Nanobody changes at the surface of a pyridoxamine 5'-phosphate oxidase N-terminal domain-containing protein

The target is a pyridoxamine 5'-phosphate oxidase N-terminal domain-containing protein: MVKMPPDVQEAISKQSPVPVATADSAGKPNVVFVGFLRIVDDETIQIADNFFDKTAANLGENPHVSIVVYDGEKKKSFQIKGSVEIVTEGSVYADVVAWVHAKSKALPAKAAVVMHVEEVYNAMYGPDAGKRII

The starting binder is this nanobody, numbered sequentially along its chain: QVQLQESGGGLVQPGGSLRLSCAASGFTVGESHMYWVRQAPEKGLEWVSTIYRNTGNTYYKDSVKGRFTVSRDNAKNTLYLQMNSLKPEDAAQYYCATDKTRGGKIIDYRGQGTQVTVSS

Here is the predicted structure of the unmutated complex.
Amino acid sequence: MVKMPPDVQEAISKQSPVPVATADSAGKPNVVFVGFLRIVDDETIQIADNFFDKTAANLGENPHVSIVVYDGEKKKSFQIKGSVEIVTEGSVYADVVAWVHAKSKALPAKAAVVMHVEEVYNAMYGPDAGKRII
Amino acid sequence: QVQLQESGGGLVQPGGSLRLSCAASGFTVGESHMYWVRQAPEKGLEWVSTIYRNTGNTYYKDSVKGRFTVSRDNAKNTLYLQMNSLKPEDAAQYYCATDKTRGGKIIDYRGQGTQVTVSS
């Protein structure tokens, strides 16, 4: 795992919803917007699964994700890649359920998707486009 | 071996205070996310508080916010929950917990718990 720089963390925190990309084992891509995504430390992002379908199926056979964020105020954009673990019980799941239900008790909070950050790239256009940051 | 041992529970009157302790071994408390969770009879596991690794940022269930304080002492490898203004609905078995990734899976580690009873 790698530690996200502060400007990457800031860009993630400013964006809602966040596009989240997954793929099946054959490489067929799927992208959804996710409204429940938060940083829990500099290496870890949590996502709540309320209504995943194809995303959940992809993660069950291929536990890799990519997200992209854009901070228009600072003119920065980042691509963050990592692996996930799906959690449906225990203390981390209880915390995610509380977070989701603080916004709406009607939301199902089916799972906690714990993303371990592995790679960060510059996604802003220009001479550093696509450059690995960490 | 990850081990957690809670203590400090007991019987208290409404409005009273208790301080729970969680002695940890096999890992460093300050380098882990730590949780307080509780369970009343015939109820599911309920989240109470989290302290995040590295930052030490703390978060609380709304119903305990302002009354409960989670903290850690890295030198003693110990997690604490200060509980003030206790109410009957706070009565439960309280557990400290952490999660670790082993073999590609998140494993939830909890101690045996300590009982908090609130009665007049």

All structures and binding effects described here come from computation, not from measurement.

What does D108N, in the binder's CDR3 loop, do to binding? Predicted affinity decreases sharply from that of the starting design, our first reference. There, binder Asp108 rests against target Gly90 and Ser91, where a loop enters a helix, and hydrogen-bonds to both the backbone and side chain of Ser91. The variant cannot be placed reliably on the target, so its contacts are unknown. Asparagine keeps the size but loses the charge, which suggests that the carboxylate matters.

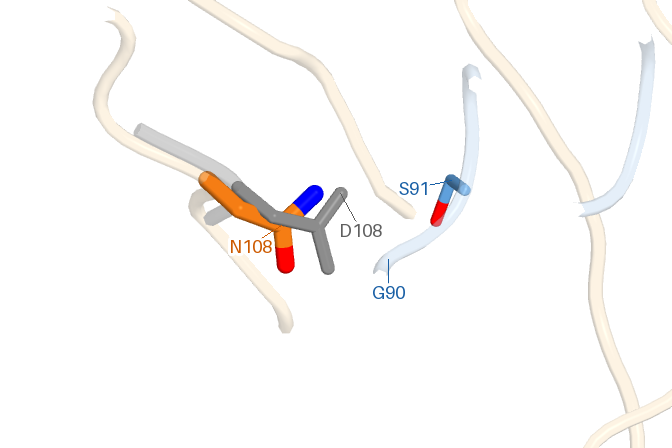
D108N is overlaid on the reference pose near target Gly90 and Ser91, with the old side chain gray, the new one orange and the target's residues blue. Dashes in these pictures mark polar contacts in a single prediction; the text goes by what most predictions agree on, which may be fewer bonds.

How does T50N + D108S, spanning CDR2 and CDR3, compare? It is predicted to bind much more weakly. In the reference, binder Thr50 hydrogen-bonds to Asp95 on the target helix, while binder Asp108 holds target Ser91. Both replacements are polar, yet no dependable binding pose emerges. Reach and charge may count for more than polarity, though this round cannot separate the two changes.

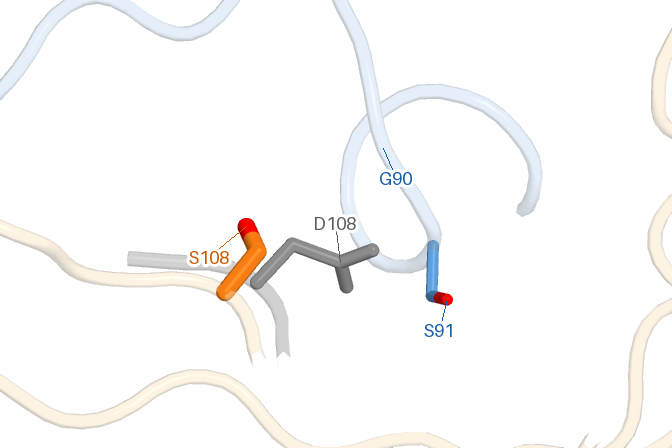
D108S is laid onto the reference pose beside target Gly90 and Ser91.

What happens with G30S + D99Y, in CDR1 and CDR3? The pair is predicted to diminish binding. Binder Gly30 has no lasting contact with the target, and binder Asp99 only grazes target Val92. Tyrosine could offer that valine more nonpolar surface, but the variant's placement is uncertain, and the contacts leave the loss unexplained.

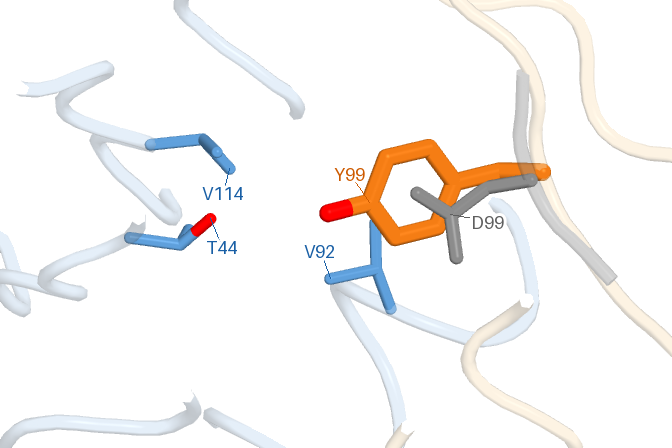
D99Y is shown with target Thr44, Val92 and Val114.

Where does Y52I + A97T + D108S take the design? Predicted affinity decreases greatly, and no convincing pose is found. In the reference, CDR2 residue Tyr52 lies against Val40 on a target strand, and CDR3 residue Ala97 brushes target Ser91. The changes remove an aromatic ring, add bulk near Ser91 and again take away the binder's Asp108 carboxylate. Any of these could contribute.

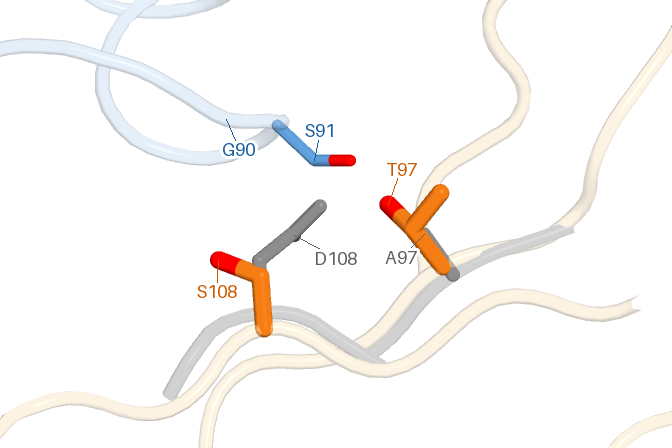
D108S and A97T are superimposed on the reference pose by target Gly90 and Ser91.

What does D99Y do alone? This variant is predicted to bind far more weakly. It exchanges the light touch of binder Asp99 on target Val92 for a bulky ring whose contacts cannot be assigned. The loss is larger than with G30S + D99Y, so binder Ser30 may soften it, for reasons the contacts do not reveal.

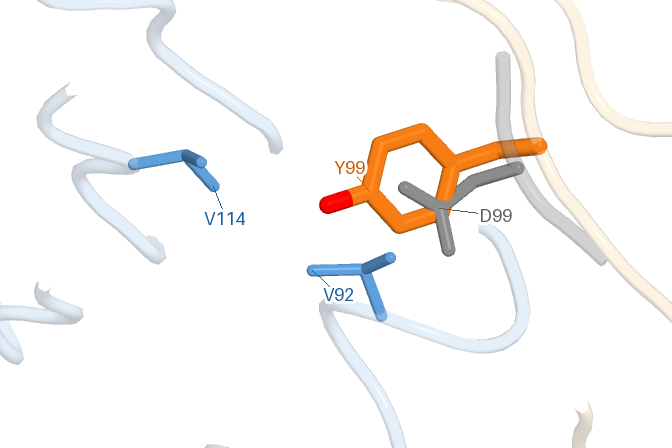
D99Y appears alongside target Val92 and Val114.

And what of T58I + D99Y, which adds a change in CDR2? This combination is predicted to boost binding, and it becomes the reference. Binder Tyr99 now packs against Val92 on the target helix, a plausible match of aromatic ring and aliphatic side chain. Binder position 58 stays largely clear of the target as either threonine or isoleucine. Even so, T58I is all that separates this round from the previous one. Its effect may be indirect, perhaps through loop conformation, and the tyrosine's value seems to depend on the surrounding sequence.

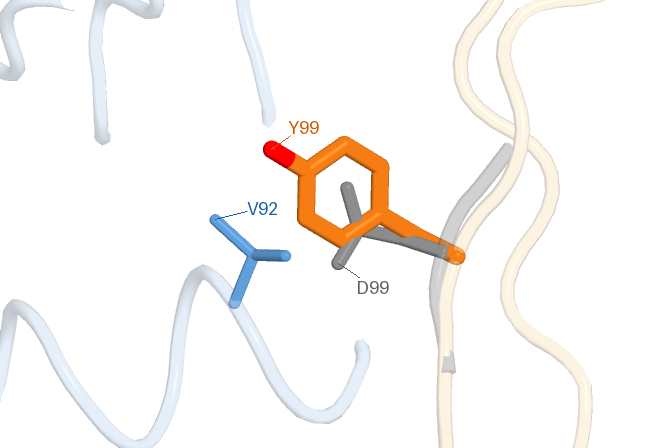
D99Y is drawn next to target Val92.

With those two changes carried forward, how does Y52M + D108T fare? Predicted affinity decreases steeply, leaving no trustworthy pose. Flexible methionine replaces the binder ring that covers target Val40, and neutral threonine replaces the binder aspartate bonded to target Ser91. The earlier D108N result makes the lost carboxylate a likely cause, but the methionine's share is unknown.

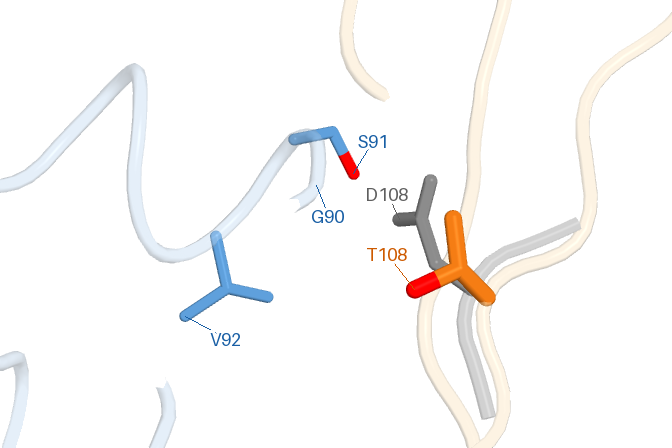
D108T is placed on the reference pose with target Gly90, Ser91 and Val92.

What follows from S32G + Y52A, in CDR1 and CDR2? The nanobody is predicted to bind much more weakly, and its position on the target is unresolved. Binder Ser32 has no regular target partner, whereas binder Tyr52 leans on target Val40. Alanine is probably too short to preserve that packing, although glycine could also do harm by loosening CDR1.

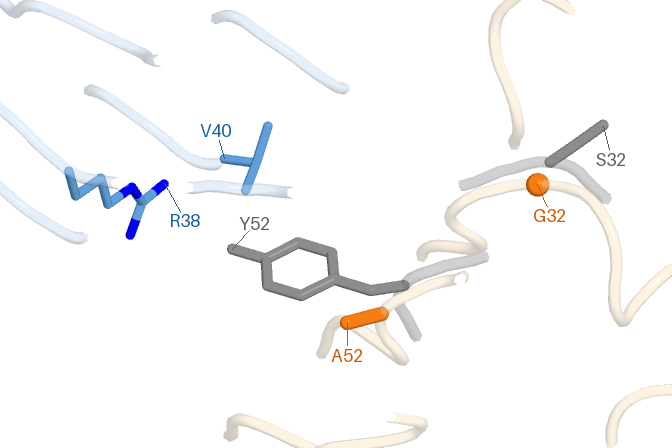
Y52A and S32G are shown with target Arg38 and Val40.

How does the design respond to R53H + Y99W + D108L? These changes are predicted to diminish binding severely. In the reference, CDR2 residue Arg53 forms a salt bridge with target Asp41, binder Tyr99 meets target Val92, and binder Asp108 bonds to target Ser91. Histidine is shorter than arginine and mostly neutral, tryptophan needs more room than tyrosine, and leucine's side chain cannot hydrogen-bond. With no reliable pose and three changes at once, the loss cannot be apportioned.

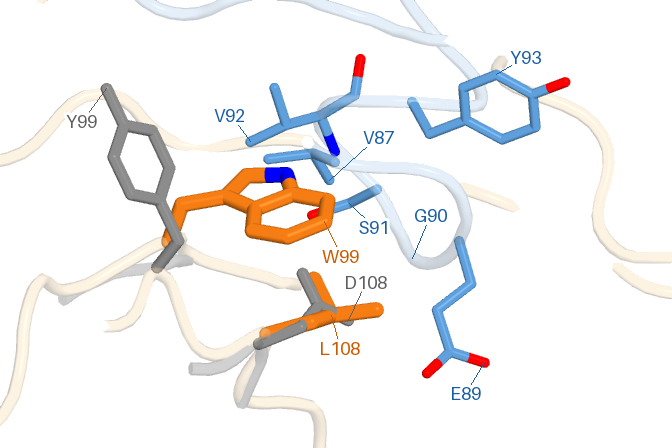
Y99W and D108L are overlaid on the reference pose among target Val87, Gly90, Ser91 and Val92.

What is the effect of Y35V, in CDR1? Predicted affinity decreases by a wide margin. Binder Tyr35 lies across target Ser91 and Asp95, about one helical turn apart, while the valine variant has no well-defined placement. A short, branched side chain probably cannot span that stretch of helix. Because the change comes alone, the loss can be traced to this position.

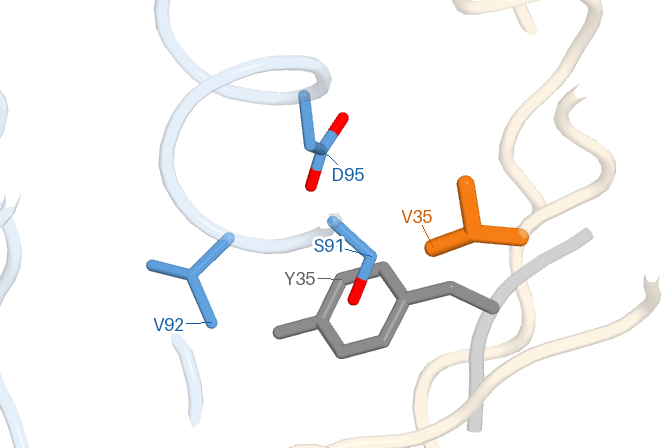
Y35V is seen with target Ser91, Val92 and Asp95.

What comes of T98L + T101R + D108T, all within CDR3? The variant is predicted to bind far more weakly, and its contacts cannot be modelled with confidence. In the reference, binder Thr98 and Thr101 only skim target Ser91 and His116, respectively. Larger side chains might crowd those spots, but losing the binder's Asp108 carboxylate could be enough to account for the result.

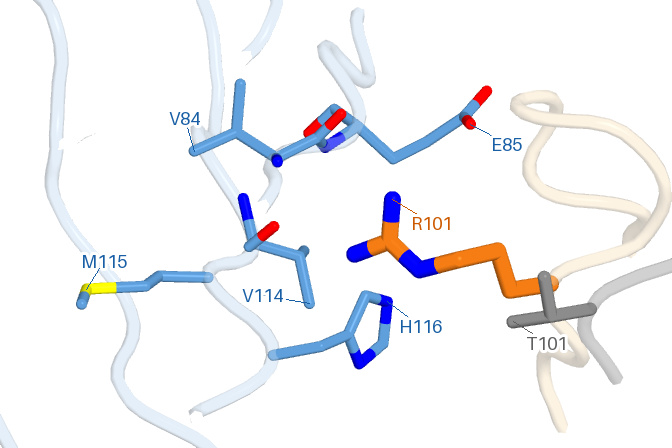
T101R is laid onto the reference pose near target Glu85, Val114 and His116.

How about Y35A + T50L + I106K, with one change in each CDR? Together they are predicted to diminish binding greatly, with no credible pose. Alanine removes the binder's Tyr35 ring from the target helix, and leucine lacks the hydroxyl that binder Thr50 offers target Asp95. Binder Ile106 makes a backbone hydrogen bond to target Glu85 and nestles against the target's Glu85, Val87 and Val114, all on strands. A charged lysine may suit those valines poorly, though this round does not test it separately.

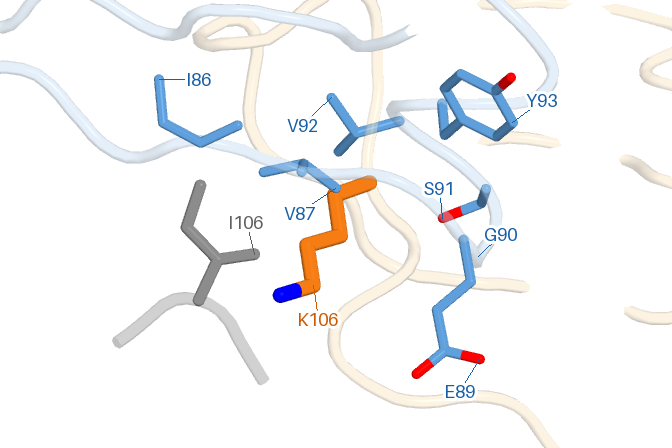
I106K is superimposed on the reference pose beside target Val87, Gly90, Ser91 and Val92.

How does D108F compare with the reference? It is predicted to bind much more weakly, and its place on the target is uncertain. Binder Asp108 sits against target Gly90 and hydrogen-bonds to the backbone and side chain of target Ser91, bonds that a phenyl ring cannot make. Bulk may add to the cost, but the much smaller asparagine also fares badly, so the missing carboxylate is the simpler inference.

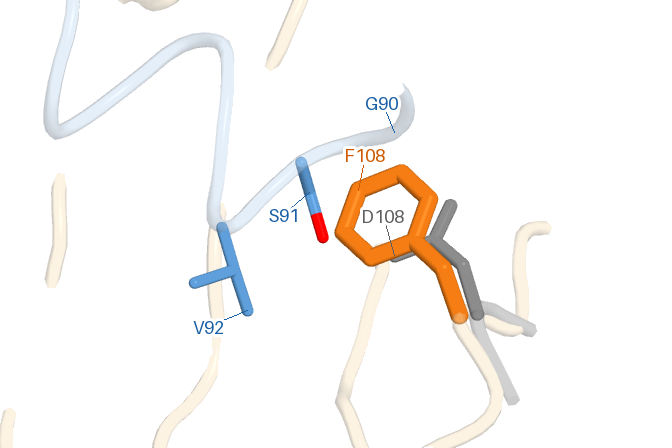
D108F is overlaid on the reference pose next to target Gly90, Ser91 and Val92.

What does G30S + K105R + I106L bring? Predicted affinity increases, and all three changes enter the reference. Binder Ser30, like the glycine before it, has no lasting partner on the target. In CDR3, Lys105 only grazes target Glu85, whereas Arg105 makes a backbone hydrogen bond to it. Binder Leu106 keeps the isoleucine's backbone bond to target Glu85 and its packing against target Val87 and Val114, while trading packing on Glu85 for contact with target Val92. Leucine's different branching may suit this cluster of valines, but the credit belongs to the three changes as a set.

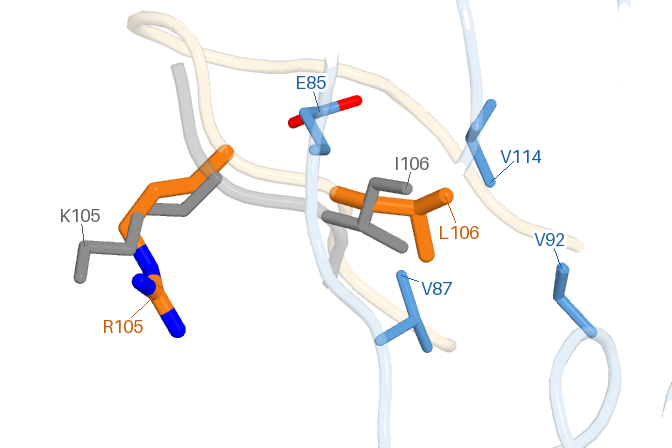
I106L and K105R are shown with target Glu85, Val87, Val92 and Val114.

What happens with N54G, in CDR2? The variant is predicted to bind more tightly, and it becomes the reference. Neither binder Asn54 nor the glycine replacing it touches the target consistently, so direct contacts do not explain the gain. Glycine allows backbone angles that other residues find awkward, and it might help the loop position the neighbouring binder Arg53.

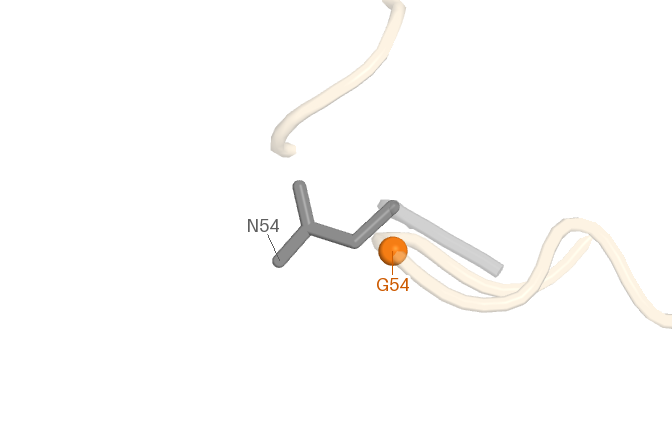
N54G is shown with no target residue close enough to be drawn.

Where does R53H + T101H, in CDR2 and CDR3, take the design? Predicted affinity decreases sharply. In the reference, binder Arg53 forms salt bridges with target Asp41, Asp42 and Glu43, despite the like charge of target Lys3 nearby, whereas His53 merely brushes Asp41. Binder Thr101 hydrogen-bonds to target Glu85 and His116. Histidine in its place bonds to and rests against His116 but gives up Glu85, and binder Leu106 also loses its contact with target Val114. The vanished salt bridges are a plausible cause, though neither change is tested alone.

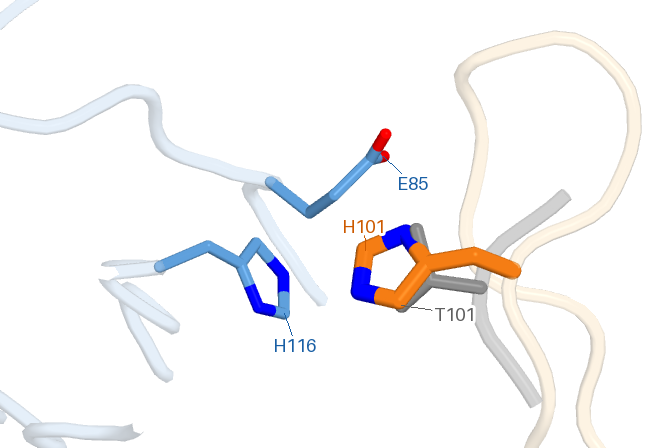
T101H is drawn with target Glu85 and His116.

The best design overall carries G30S + N54G + T58I + D99Y + K105R + I106L. It is predicted to bind far more tightly than the starting nanobody, with moderate confidence in the modelled interface. Its sequence is: QVQLQESGGGLVQPGGSLRLSCAASGFTVSESHMYWVRQAPEKGLEWVSTIYRGTGNIYYKDSVKGRFTVSRDNAKNTLYLQMNSLKPEDAAQYYCATYKTRGGRLIDYRGQGTQVTVSS

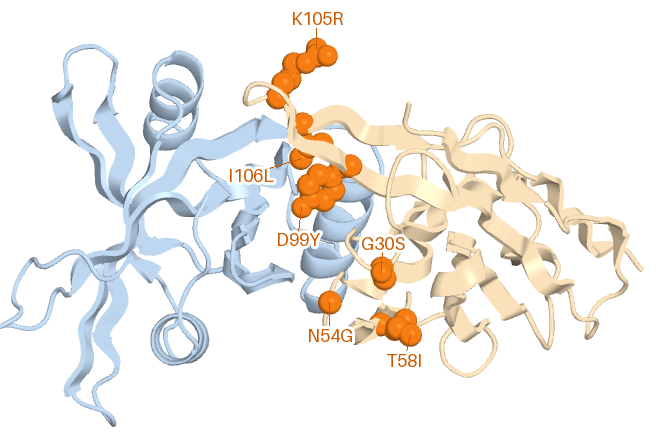
The whole final complex is shown with the target pale blue, the binder pale orange and the side chains that differ from the start as orange spheres.

The predictions favor a binder that holds the target's loop and helix from Gly90 to Ala98. They favor aspartate at binder position 108 to hydrogen-bond with target Ser91, and tyrosine at binder position 35 to lie along the helix. These two have the clearest support, since single changes at either are very costly. Binder Thr50 offers a hydroxyl to target Asp95, and the binder's framework residues Val37, Leu45 and Trp47, never varied here, add nonpolar packing along the same stretch.

Around that core, the predictions favor an aliphatic side chain at binder position 106 against target Val87 and Val114, with binder Thr101 and the backbone of binder Arg105 bonding to target Glu85. In CDR2 they favor an aromatic ring at position 52 over target Val40 and a long, positive side chain at 53 facing target Asp41, Asp42 and Glu43. These preferences all rest on combined changes and are less certain. Binder Tyr99 suits target Val92, but is favored only in designs that also carry binder Ile58, which, like binder Gly54, seems to help indirectly. The changes to avoid are neutral replacements for binder Asp108 and small ones for binder Tyr35, and, more tentatively, removing the ring at binder position 52, removing the charge at 53 or adding a charge at 106.